The target is 7,8-dihydroneopterin aldolase from Filimonas: MLTIHLNKLRFFAYHGLYEEETVAGEEFELDVHLQYIPATLPIHHVKETVDYTGVYKLIKERMARPELFLETLAYHIAEDIFTNFPAVLSVDITVTKLRPPVVNFTGNISVQYVVNRSAV

The starting design is a 93-residue minibinder: MTFEEAAKLAEKFRRYRRRARKRGEEPYLSEKNRRKLLKFLRAVREDPELQKELLKKYPDLDTRELAISYLLGRQLYEERKASGGSGDEEEER

The site spans a short target helix (E19 to A24), flanking residues such as F12, Y14, Y18 and E26, and a loop (R99 to N104). It combines acidic side chains with nonpolar ones. The binder meets it mainly with helices 2 and 4.

All structures and binding outcomes here are model predictions, not experimental findings. Each mutant is compared with the template, the best design so far. Target residues are marked as such below; all others belong to the binder.

## Mutant 1: positions 35, 45 and 71

Problem: What happens with R35->V and R45->K in helix 2, plus L71->E in helix 4?

Solution: The mutant scores far below the template, and the model cannot place it reliably. In the template, R35 forms a salt bridge with target E19, R45 contacts target Y14 and the T22 backbone, and L71 rests against target Y18, E20 and P101. A glutamate beside target E20 could be repelled, but no substitution can be blamed individually.

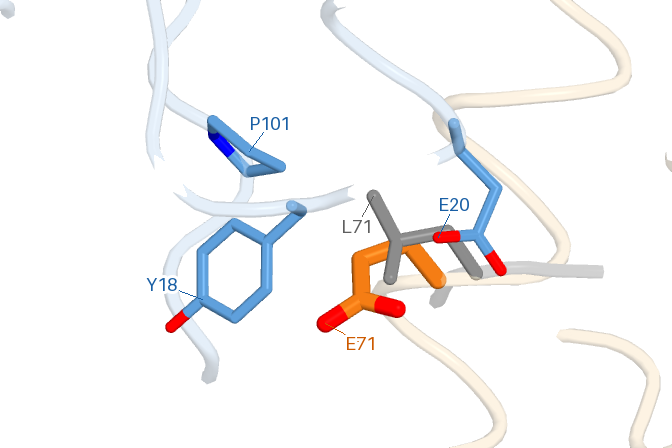
L71->E near target Y18, E20 and P101, with the old side chain gray, the new one orange and target residues blue. Only one of the repeated predictions is pictured each time, with dashes for its possible hydrogen bonds; the discussion ignores those that don't recur across predictions.

## Mutant 2: position 38

Problem: How does L38->Y in helix 2 fare?

Solution: The calculation strongly disfavors it and finds no dependable binding arrangement. L38 fits against target E19, E20 and V23, where a larger, rigid ring probably lacks room.

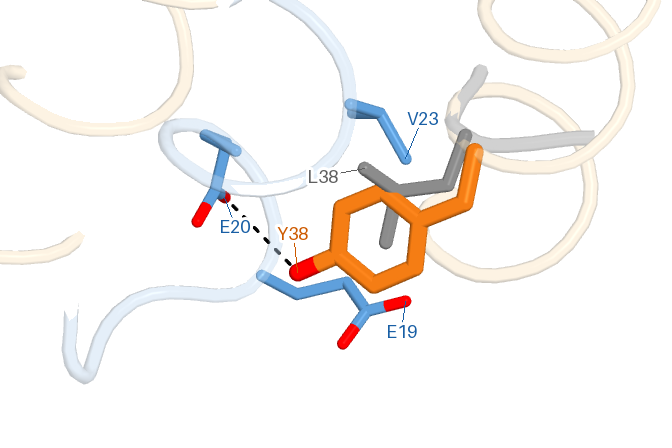
L38->Y near target E19, E20 and V23.

## Mutant 3: position 64

Problem: What does R64->V do in helix 4?

Solution: It scores above the template and replaces it. R64 contacts target F12 and A24 and hydrogen-bonds to the target backbone at A24 and G25. Valine gives up those bonds but nestles against target F12, G25, E26 and R99. Target R99 also gains a salt bridge with D62 and packing from I68. A small, uncharged side chain may let that target arginine approach more easily.

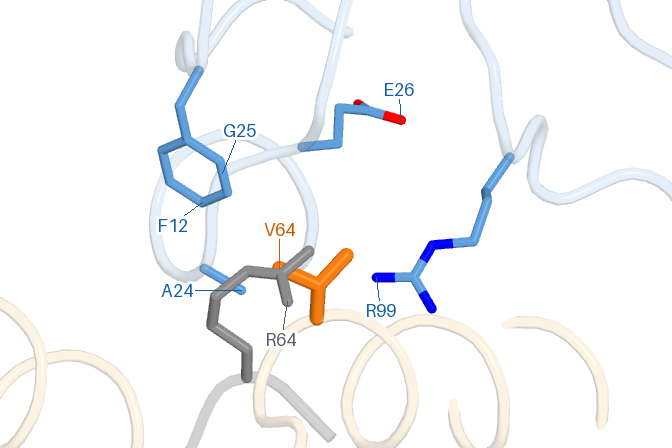
R64->V with target F12, A24, G25, E26 and R99.

## Mutant 4: position 26

Problem: What follows from E26->Y in a binder loop?

Solution: The calculation favors it, and Y26 is carried forward. The glutamate has no lasting target contact, whereas tyrosine lies against target V103 and hydrogen-bonds to the target N104 backbone. Its ring plausibly extends the interface over the nonpolar valine.

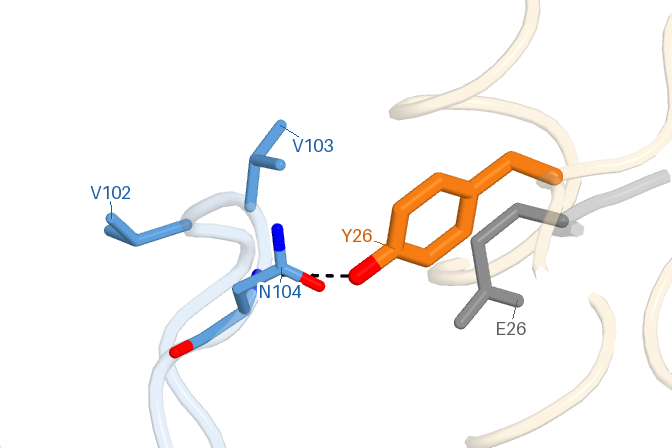
E26->Y beside target V102, V103 and N104.

## Mutant 5: position 75

Problem: How does Q75->A in helix 4 compare?

Solution: This mutant scores below the template. Q75 hydrogen-bonds to target Y18, while alanine makes no persistent contact. The position appears to need a polar group with some reach.

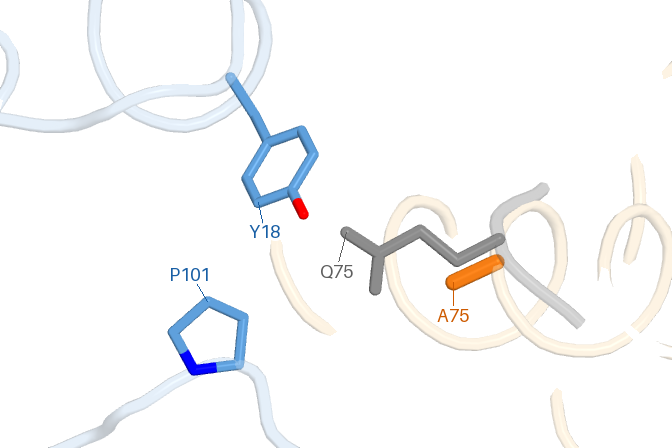
Q75->A near target Y18 and P101.

## Mutant 6: positions 34, 68 and 76

Problem: What comes of R34->N in helix 2 with I68->K and L76->E in helix 4?

Solution: The combination is heavily disfavored. The salt bridges from R34 to target E19 and E20 disappear, as does the one from R35 to target E19. K68 keeps isoleucine's contact with target P101 but not with target R99, and E76 only grazes target V103, which leucine covers. Any of these losses could contribute.

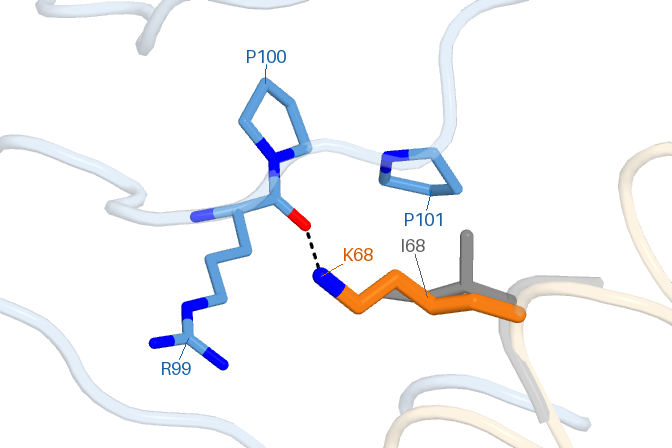
I68->K near target R99, P100 and P101.

## Mutant 7: position 62

Problem: What is the effect of D62->W, in the loop before helix 4?

Solution: It scores far below the template. Tryptophan finds no stable contact, and the salt bridge to target R99 passes from D62 to E65. Packing is also lost between Y26 and target V103, V64 and target R99, and I68 and target P101. The bulky ring may unsettle the wider fit.

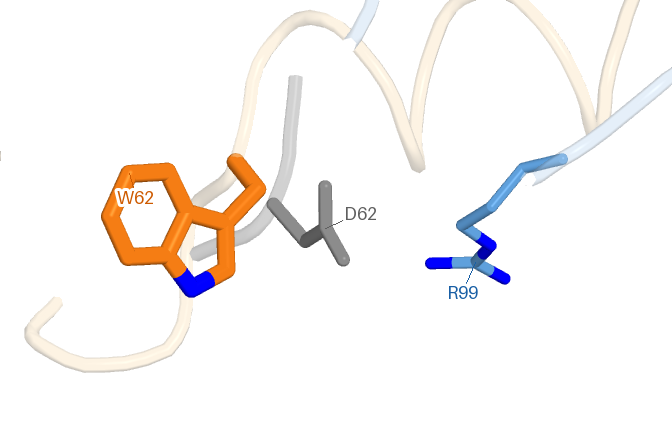
D62->W near target R99.

## Mutant 8: position 34

Problem: How does R34->N fare alone?

Solution: The calculation disfavors it. Arginine pairs with target E19 and E20, but the shorter, neutral asparagine scarcely reaches target E20. R35 also loses its salt bridge to target E19, so weaker charge pairing with the acidic helix is a likely cause.

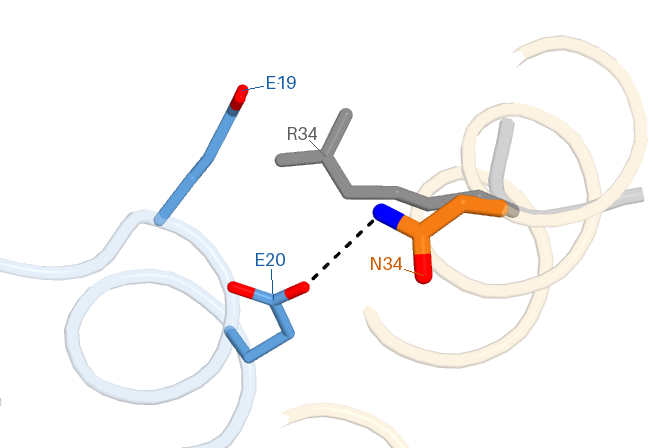
R34->N near target E19 and E20.

## Mutant 9: positions 71, 72 and 79

Problem: What do L71->I, L72->K and E79->I do together in helix 4?

Solution: The mutant scores above the template, and all three substitutions are kept. I71 retains leucine's contacts with target Y18, E20 and P101 and adds target E21. K72 lies along target P101 to V103 as leucine does, presumably using its hydrocarbon stem. I79 just brushes target V103 and N104, where glutamate has no regular contact.

Nearby, L41 gains packing on target E20, and Q75 gains hydrogen bonds to the target backbone at P101 and V103. The fit seems closer, though the credit cannot be divided.

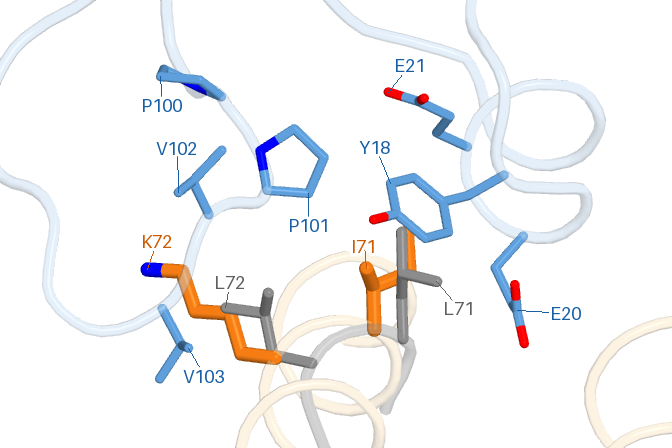
L71->I and L72->K with target Y18, E20, E21 and P100 to V103.

## Mutant 10: position 62

Problem: What happens with D62->S?

Solution: It scores level with the template, which stays. Serine loses the salt bridge to target R99, and E65 again takes over. V64 also loses contact with target E26. The aspartate looks replaceable, suggesting that tryptophan's penalty comes from its bulk.

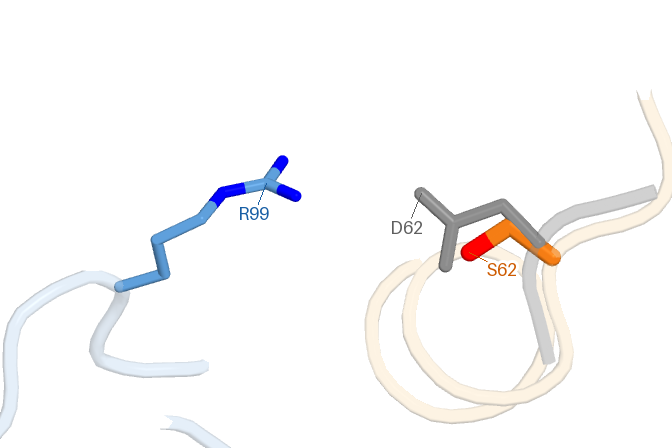
D62->S near target R99.

## Mutant 11: positions 68, 74 and 79

Problem: How do I68->V, R74->Q and I79->Y in helix 4 compare?

Solution: Together they score below the template. The shorter V68 reaches target P101 but no longer target R99. Q74 loses arginine's salt bridge to target E20, and Y79 loses isoleucine's light touch on the target loop. The missing charge pair is a plausible cause, but it is not tested alone.

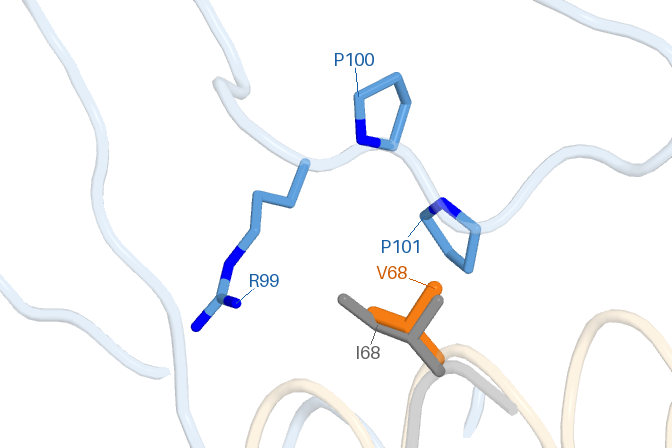
I68->V near target R99, P100 and P101.

## Mutant 12: positions 12, 39 and 68

Problem: What results from K12->M in helix 1, K39->A in helix 2 and I68->K?

Solution: The calculation shows no real preference, so the template stands. Positions 12 and 39 have no sustained target contact before or after. K68 keeps contact with target P101 and adds a salt bridge to target E26 and a hydrogen bond to the target R99 backbone. Its charge also sits near that arginine's, which may offset the gains. E65 replaces D62 as the partner of target R99.

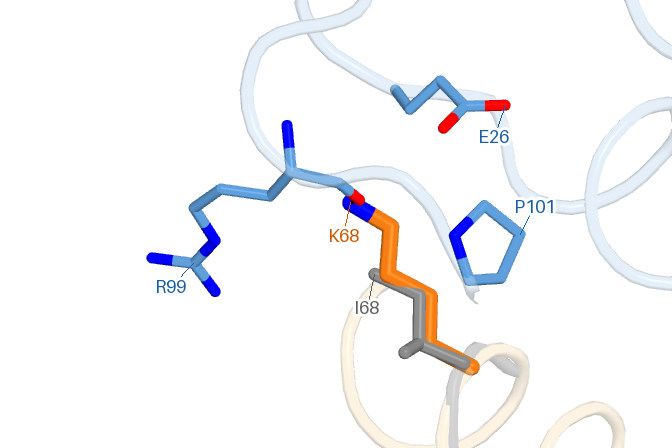
I68->K with target E26, R99 and P101.

## Mutant 13: position 34

Problem: How does R34->N fare on the present template?

Solution: It scores about the same and is not adopted. The salt bridges to target E19 and E20 go, but here asparagine hydrogen-bonds to target E20, which may compensate. A substitution's effect can depend on the surrounding design.

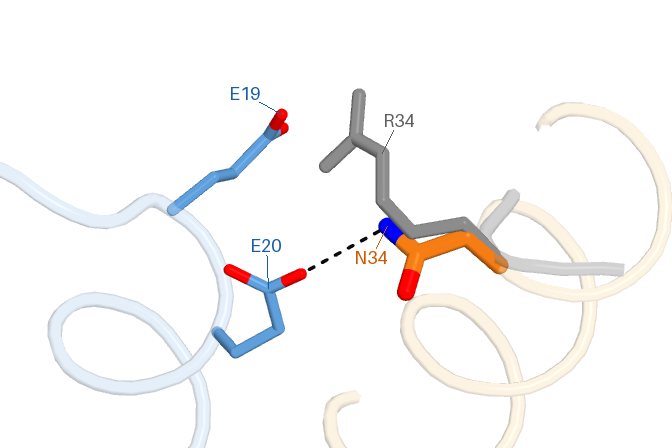
R34->N beside target E19 and E20.

## Mutant 14: position 68

Problem: What does I68->K do by itself?

Solution: The outcome is essentially unchanged, and isoleucine stays. Lysine preserves packing on target R99 and P101, and again bonds to target E26 and the target R99 backbone while E65 takes over from D62. Repulsion from target R99 may cancel the benefit of these new bonds.

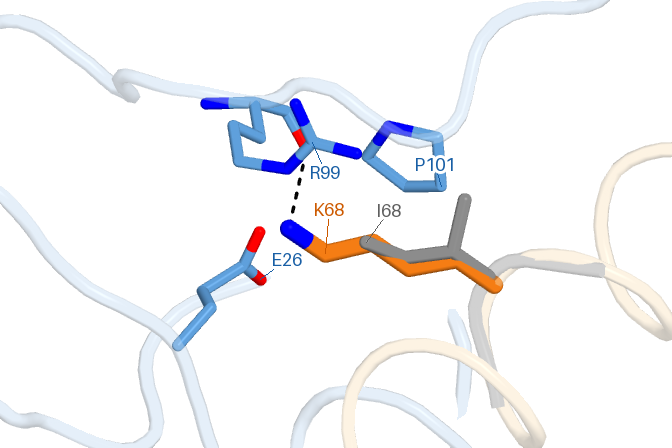
I68->K beside target E26, R99 and P101.

## Mutant 15: positions 34, 68 and 93

Problem: What if R34->N and I68->K are joined by R93->E at the binder's C-terminus?

Solution: The calculation strongly disfavors this mutant. N34 hardly meets target E20, and K68 lies against target F12 instead of target R99 and P101. D62 loses its salt bridge, while R42 gains one with target E19, suggesting a shifted binder. Neither residue at 93 holds a target contact, so the contacts leave its role unexplained. Substitutions tolerated separately may not be tolerated together.

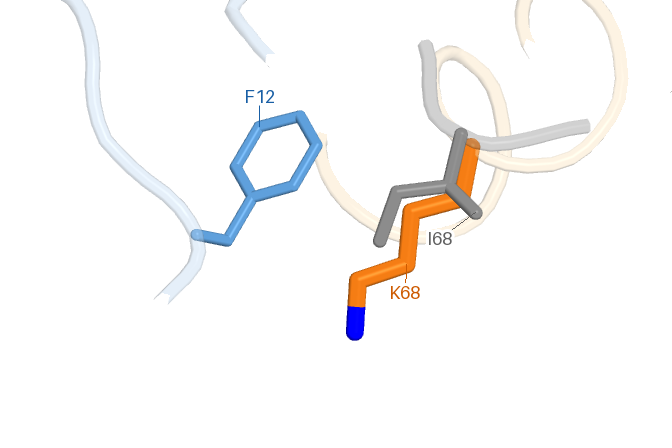
I68->K near target F12, with the old binder overlaid on the new pose.

## Mutant 16: positions 3, 34 and 63

Problem: What comes of F3->Y in helix 1, R34->N, and T63->I in helix 4?

Solution: The mutant scores far below the template, with no trustworthy placement on the target. In the template, F3 is off the interface and T63 only skims target A24. Since losing the R34 salt bridges is tolerated alone here, the other substitutions or the combination probably matter, but the contacts do not show how.

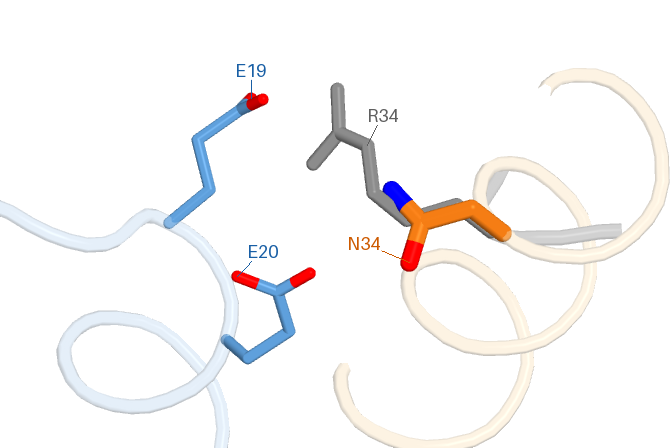
R34->N near target E19 and E20, with the mutant overlaid on the template's pose.

## Mutant 17: position 34

Problem: What is the effect of R34->E?

Solution: It is disfavored relative to the template. Arginine's salt bridges to target E19 and E20 vanish, and glutamate makes no lasting contact. Unlike asparagine, it brings negative charge toward an acidic surface and is probably repelled.

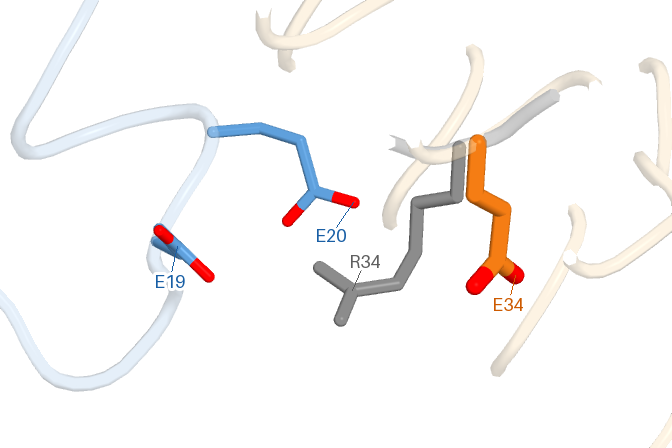
R34->E near target E19 and E20.

## What this target wants

The best design is mutant 9, which carries E26->Y, R64->V, L71->I, L72->K and E79->I. It scores far above the starting design, and its interface is predicted with confidence.

Its sequence is: MTFEEAAKLAEKFRRYRRRARKRGEYPYLSEKNRRKLLKFLRAVREDPELQKELLKKYPDLDTVELAISYIKGRQLYEIRKASGGSGDEEEER

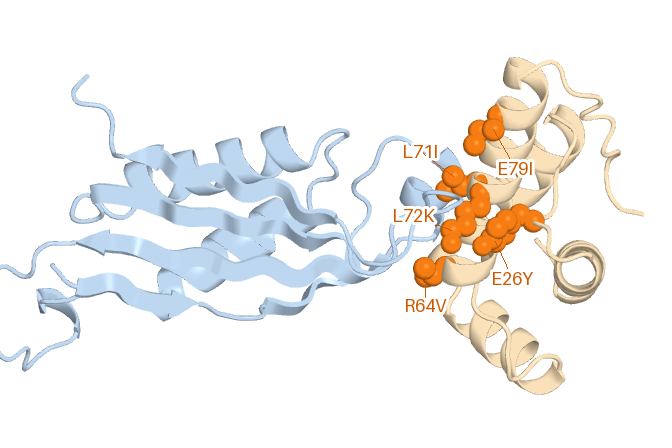
The final complex, with the target pale blue, the binder pale orange and side chains that differ from the start as orange spheres.

At the target's acidic helix, the predictions favor positive partners: R34 for target E19 and E20, and R74 for target E20, though the latter is never changed alone. Asparagine at 34 is tolerated only in some settings. Aliphatic L38, L41 and I71 pack against this helix, while R42 contacts target V23 and R45 holds target Y14 and nearby backbone.

Beside target F12, the predictions favor a compact valine at 64. Along the target loop, they favor tyrosine at 26 against target V103, and glutamine at 75 to hydrogen-bond with target Y18 and the loop backbone. Isoleucine or lysine at 68 and lysine at 72 supply hydrocarbon surface for target P101, and a small aspartate or serine suits position 62.

The predictions disfavor bulky rings at 38 and 62, negative charge at 34, alanine at 75, and the tested combinations that pair N34 with K68.